Interviewer: The target is an N-acetyltransferase from Halolactibacillus: MDIIKATTHKEREDAFSVREAVFINEQGVDASIERDALDDTATHIIGYINQSPVACLRFTSYSQAAKVQRMAVIKAHREEGLGKKLMLEAEVHMKQAGFTKSILHAQTHAAGFYQQLGYTKVSKPFLEANIAHVAMEKNL

The starting minibinder is: SARERFERVILRLARALERRGQLEALVSRLMQFDIPETRRLGEAVRRGDIEGFAREYAEMLFGDDPEENAELERQMEASL

The two are predicted to dock like this:
Amino acid sequence: MDIIKATTHKEREDAFSVREAVFINEQGVDASIERDALDDTATHIIGYINQSPVACLRFTSYSQAAKVQRMAVIKAHREEGLGKKLMLEAEVHMKQAGFTKSILHAQTHAAGFYQQLGYTKVSKPFLEANIAHVAMEKNL
Amino acid sequence: SARERFERVILRLARALERRGQLEALVSRLMQFDIPETRRLGEAVRRGDIEGFAREYAEMLFGDDPEENAELERQMEASL
């Protein structure tokens, strides 16, 4: 998988196409809320296989930390370790941008995936948009 | 029991979200990691089995720490 930071309109649209496939088409998230204003200022990381976009995430500045959101892998390529590869490459870009910490809100049932990547829980479980989450962080 | 009380709060939350047209969106966000438990949540909602949804979601969330369970319960109640 070739992983890049989006620098062109086309590459940003590729990230949105992965989010459309996963969140809108597969999971039924309302298209009107899936994109938001943070997309205009976020750094978008995209993974390609054979020039086709298959994975993405975004990160935004939160103090000296990078906050990760919108992590997605298309269904056909799940369980191939692509989410791990995407996260590790995104951390390289976070370091290059000067961030010293990566933070995220994980759904509690998915915390194990991030723990295997070196994230640690830093909050008790909390409700966010009616789903139980836990804050997690990793020093970069 | 504490587990049964926890499930009843989830049921109340699920019915409120259903009335607002937001329950299917919640389930879609839970399915991000495509595991058997979240697939069963989606199936329950699609067939209109809100009690089955509440039971399955309570099973996913109810843990070994009573204080954490009680705090989540309070937050769910506050969102009603």
């Amino acid at each position: 998988m070739d992983i890049i930071k989006a620098t062109t309109h086309k590459e940003r649209e590729d990230a949105f196409s992965v989010r459309e496939a996963v969140f809108i088409n597969e999971q039924g998230v309302d298209a009107s809320i899936e994109r938001d204003a943070l997309d205009d200022t976020a750094t978008h990381i995209i993974g390609y296989i054979n020039q086709s976009p298959v994975a993405c995430l975004r990160f935004t500045s939160y103090s000296q930390a990078a906050k990760v959101q919108r992590m997605a892998v298309i269904k056909a390529h799940r369980e191939e370790g692509l989410g791990k590869k995407l996260m590790l490459e995104a951390e390289v870009h976070m370091k290059q941008a000067g961030f010293t910490k990566s933070i995220l809100h994980a759904q509690t049932h998915a915390a194990g995936f991030y723990q295997q990547l070196g994230y640690t829980k830093v909050s008790k479980p909390f409700l966010e948009a009616n789903i139980a989450h836990v804050a997690m962080e990793k020093n970069l | 029991s504490a587990r049964e009380r926890f499930e009843r709060v989830i049921l109340r939350l699920a019915r409120a979200l259903e009335r607002r047209g937001q329950l299917e969106a919640l389930v879609s966000r839970l399915m991000q990691f495509d595991i058997p438990e979240t697939r069963r949540l989606g199936e329950a909602v699609r067939r209109g089995d809100i009690e089955g949804f509440a039971r399955e979601y309570a099973e996913m969330l109810f843990g070994d720490d009573p204080e954490e369970n009680a705090e989540l319960e309070r937050q769910m109640e506050a969102s009603l």

Designer: All structures and binding effects here are computed predictions, with no laboratory measurement behind them.

Interviewer: The first candidate is L72N. The binder's L72, in helix 5, rests against target A132. How would you classify the swap?

Designer: Strongly affinity-reducing, by prediction. No reliable bound arrangement emerges, probably because a polar amide suits this nonpolar contact poorly.

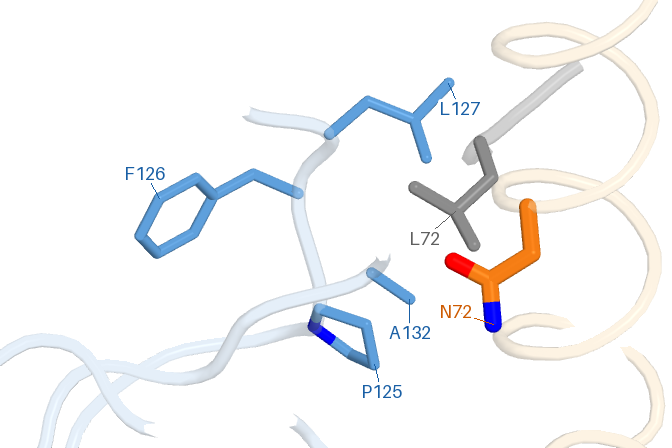
L72N near target P125, F126, L127 and A132, with the old side chain gray, the new one orange and target residues blue. Here and below, any dashes link polar atoms that lie close in one sampled model; the text goes by what most predictions agree on, which may be fewer bonds.

Interviewer: Next is L17K/Y57A/L72I. Besides L72's contact, L17 in helix 1 grazes target N130, and Y57 in helix 4 brushes target N130, I131 and A132. Should binding hold, rise or fall?

Designer: It is expected to fall sharply, again without a dependable pose. Added charge, a lost ring or altered branching could each be responsible.

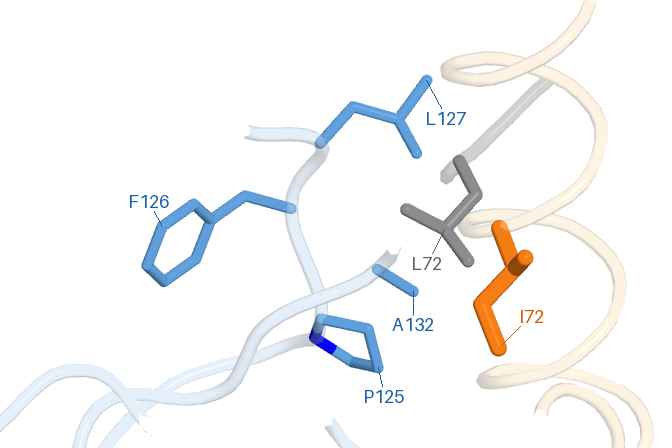
L72I beside target P125, F126, L127 and A132.

Interviewer: What is your verdict on L17T/Q75A/S79I? In helix 5, Q75 lies against target L127 and hydrogen-bonds to its backbone, while S79 skims target L127 and N130.

Designer: Very unfavourable; predicted binding drops and the placement becomes uncertain. Alanine cannot make glutamine's hydrogen bond, but the other swaps may matter as much.

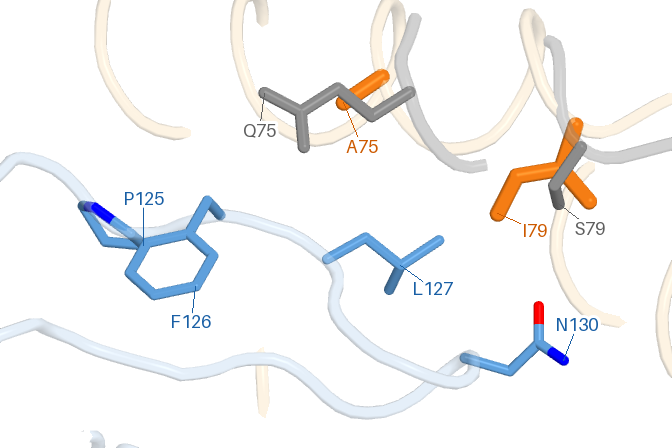
Q75A and S79I, overlaid on the earlier pose, near target F126, L127 and N130.

Interviewer: Is L30E/M60Q/E68D neutral? L30, in helix 2, contacts target H109 and I131, and its backbone hydrogen-bonds to H109. M60, in helix 4, also meets that histidine, and E68, in helix 5, meets target P125.

Designer: No, it is predicted to be highly detrimental, leaving no trustworthy complex. Making two greasy neighbours of target H109 polar is a plausible cause, though E68D may contribute. The starting design remains the template.

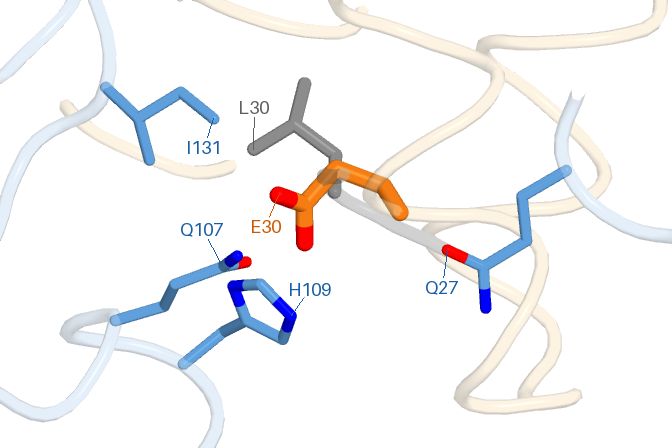
L30E, superimposed on the earlier pose, with target Q107, H109 and I131.

Interviewer: L26, in helix 2, sits against target N130 and I131. How would you classify L26T?

Designer: Affinity-enhancing in the prediction, so it becomes the template. T26 retains the contact with target I131, and binder Y57 gains a hydrogen bond to the backbone of target A132. The smaller residue may let the binder settle more snugly.

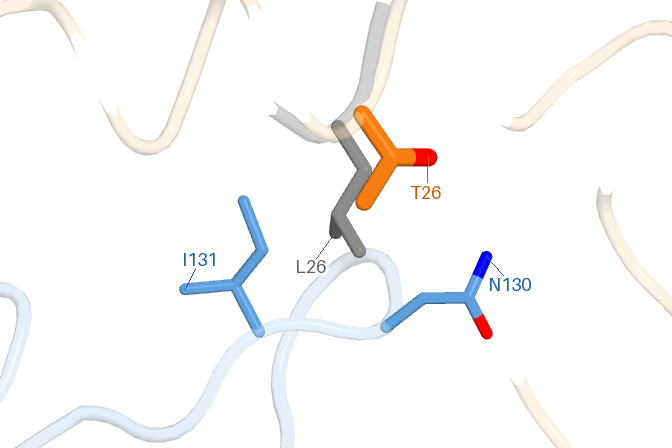
L26T beside target N130 and I131, with the old binder overlaid on the new pose.

Interviewer: Does Y57W, replacing that hydrogen-bonding tyrosine, keep, gain or lose binding?

Designer: It is predicted to lose binding. Tryptophan only grazes target N130, and binder L72 loses contact with target F126 and L127, although binder S28 reaches target E26. The missing hydroxyl and bulkier ring probably spoil the fit.

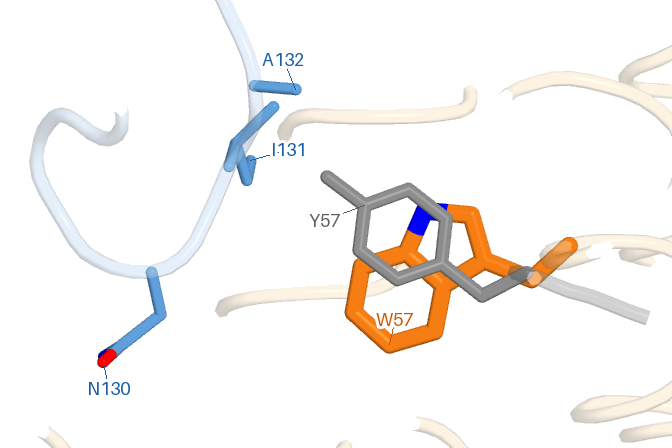
Y57W with target N130, I131 and A132.

Interviewer: Your verdict on L13F/A25T/L30I? L13, in helix 1, now just brushes target N130, and A25, in helix 2, skims target Q27 and G28. L30 still holds target H109 and I131.

Designer: Favourable; computed binding goes up, and all three enter the template. F13 lies against target L127 and N130. T25 meets target G28 and hydrogen-bonds to the backbone of target Q27, while I30 preserves leucine's contacts. Binder T26 also reaches target N130. Fuller contact probably helps, but no single swap can take the credit.

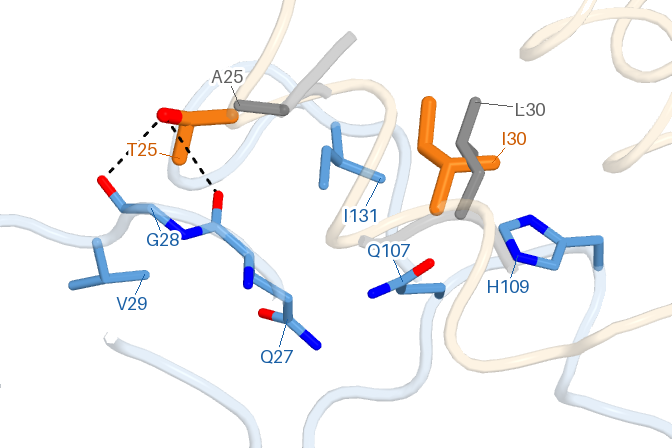
L30I and A25T among target Q27, G28, H109 and I131.

Interviewer: The binder's G63 sits in a loop with no lasting target contact. Is G63S neutral?

Designer: Yes, neutral as modelled. Serine makes no lasting contact either, and the template keeps glycine.

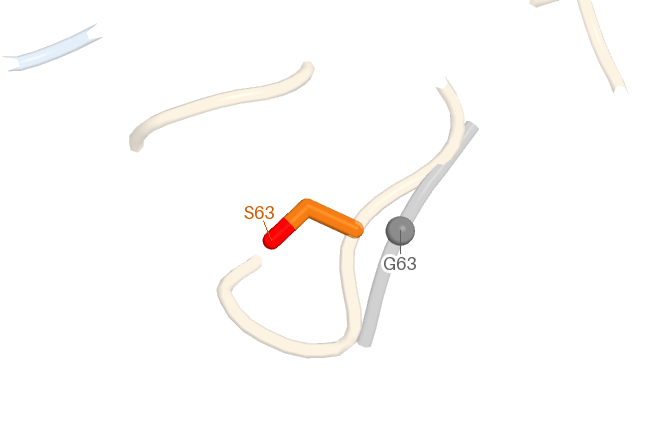
G63S, with no target residue near enough to show.

Interviewer: How would you classify F13P, at the ring resting on target L127 and N130?

Designer: Severely affinity-reducing, by prediction, with no convincing pose. Proline removes the ring and cannot donate a backbone hydrogen bond, so it likely distorts helix 1 too.

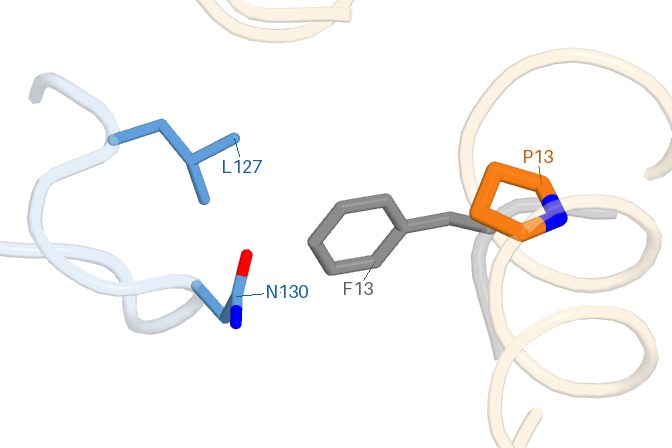
F13P, laid over the earlier pose, near target L127 and N130.

Interviewer: F13L/T25A/S79A restores the starting residues where the binder meets target L127, N130, Q27 and G28, and trims a serine grazing L127. Does binding hold, rise or fall?

Designer: It is expected to fall. L13 merely brushes target N130, A25 loses the hydrogen bond, and A79 makes only faint contact. That suggests F13, T25 or both are useful, though S79A clouds the comparison.

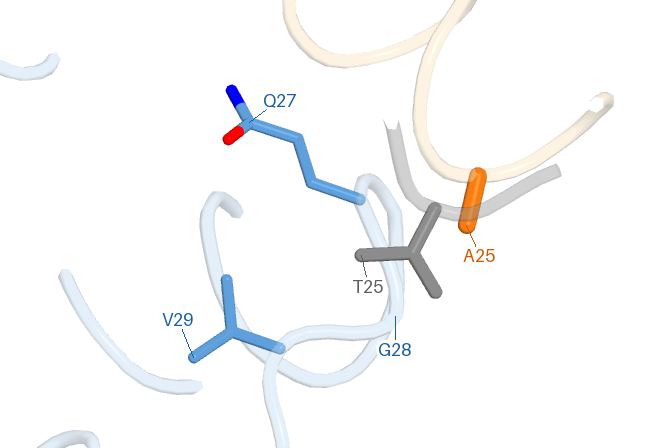
T25A beside target Q27, G28 and V29.

Interviewer: What verdict does Q32I/F33S/E67D get? Q32, in helix 2, hydrogen-bonds to target Q27 and the backbone of target M71. F33, in the following loop, nestles against target Q107, H109 and A110. E67, in helix 5, forms a salt bridge with target K124.

Designer: Very unfavourable; modelled binding goes far down. I32 touches target F23 and keeps a bond to Q27 through its own backbone, and S33 hydrogen-bonds to target H109. But the ring's packing and the salt bridge vanish, as do hydrogen bonds from binder R29 and I30. The new contacts apparently cannot cover those combined losses.

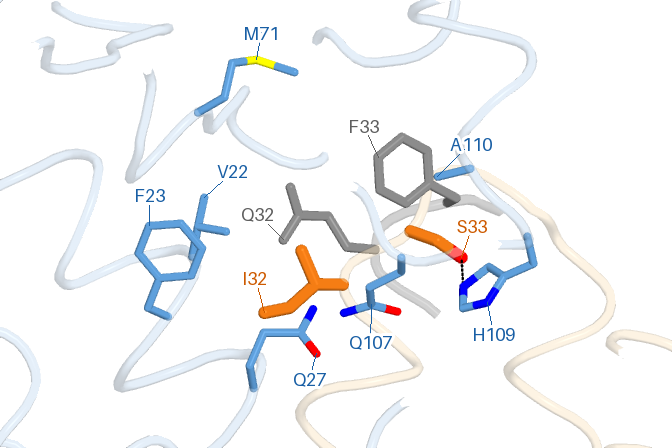
Q32I and F33S among target F23, Q27, M71, Q107, H109 and A110.

Interviewer: M31, in helix 2, has no persistent target contact. Is M31E neutral?

Designer: No, it is predicted to be beneficial, and joins the template. E31 stays off the target too, while binder F33 gains contact with target F113. The effect seems indirect, and the contacts don't reveal its cause.

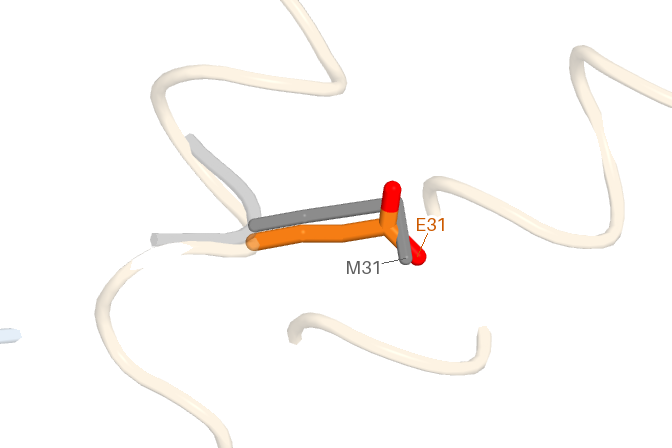
M31E, with no target residue close enough to appear.

Interviewer: S28, also in helix 2, touches target Q27 and hydrogen-bonds to the backbone of target E26. How would you classify S28D?

Designer: Affinity-reducing, as computed. Both contacts go. A charged aspartate cannot donate serine's hydrogen bond, and target E26 may repel it.

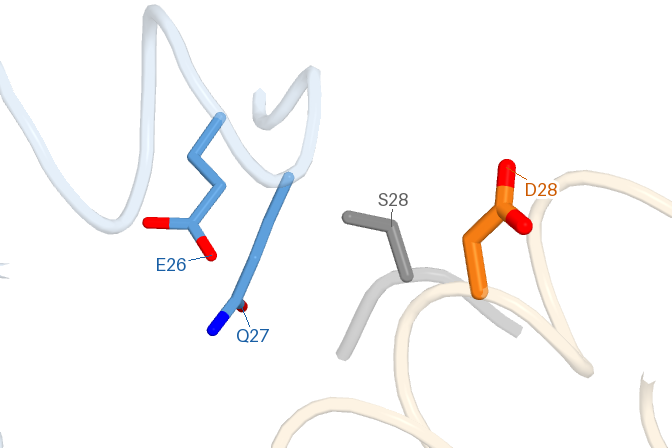
S28D near target E26 and Q27.

Interviewer: V9, in helix 1, makes no regular contact with the target. Does V9T keep, gain or lose binding?

Designer: It is expected to keep it. The similarly shaped threonine also stays clear. Binder Q32 picks up a hydrogen bond to the backbone of target M71 without evident benefit, and the template retains valine.

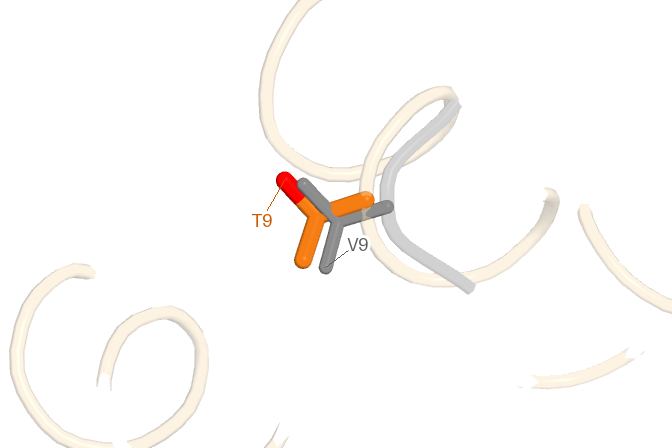
V9T, with no target residue within drawing range.

Interviewer: And your verdict on T26Y, where threonine sits against target N130 and I131?

Designer: Strongly unfavourable; predicted binding goes down. Tyrosine keeps both contacts and adds a hydrogen bond to the backbone of target N130. Yet binder F13, L17 and F33 lose contact with target L127, N130 and H109, respectively. Since threonine also beats leucine, bulk here probably pushes neighbouring residues out of place.

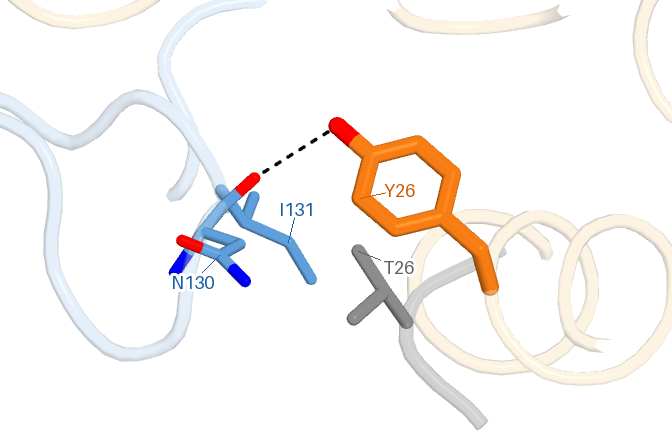
T26Y against target N130 and I131.

Interviewer: The binder's Q75 rests on target F126 and hydrogen-bonds to the backbone of target L127. Is Q75S neutral?

Designer: Yes, about neutral in the prediction, although serine only grazes target L127. Those glutamine contacts seem dispensable, so the earlier L17T/Q75A/S79I loss may owe more to its other swaps. The template keeps Q75.

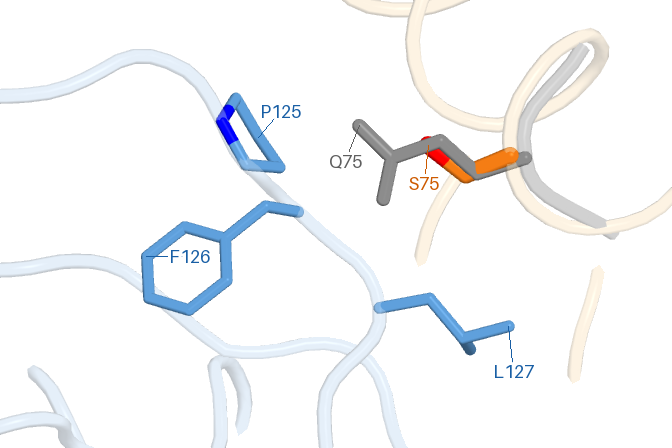
Q75S near target P125, F126 and L127.

Interviewer: Which design comes out best overall?

Designer: The one carrying L13F/A25T/L26T/L30I/M31E, predicted to bind far better than the start, with a confidently modelled interface: SARERFERVILRFARALERRGQLETTVSRIEQFDIPETRRLGEAVRRGDIEGFAREYAEMLFGDDPEENAELERQMEASL

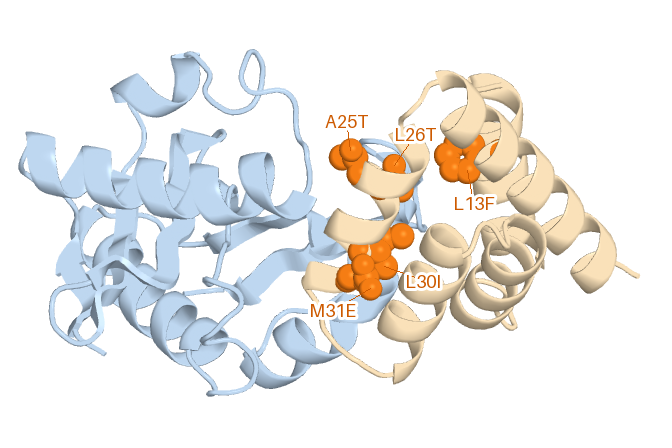
The final complex, with the target pale blue, the binder pale orange and side chains changed from the start as orange spheres.

Interviewer: What does this target want from a binder?

Designer: The predictions favor largely nonpolar cover on two patches. Along target P125 to A132, that means binder F13, L61, L72 and M76, with a small residue such as threonine at 26. Around target H109, A110 and F113, it means the ring of F33, supported by I30 and M60.

They also favor hydrogen bonds to the target's backbone, from binder Y57 to A132, S28 to E26 and R29 to A129. Salt bridges join binder E67 to target K124 and binder R39 to target E79, though their separate value is untested. Glutamate is preferred to methionine at binder position 31, while positions 9, 63 and 75 tolerate the swaps tried.

In the binder, avoid bulk at 26, proline at 13, aspartate at 28, tryptophan at 57 and asparagine at 72. Polar replacements at 30, 33 and 60 look risky, though they appear only alongside other swaps.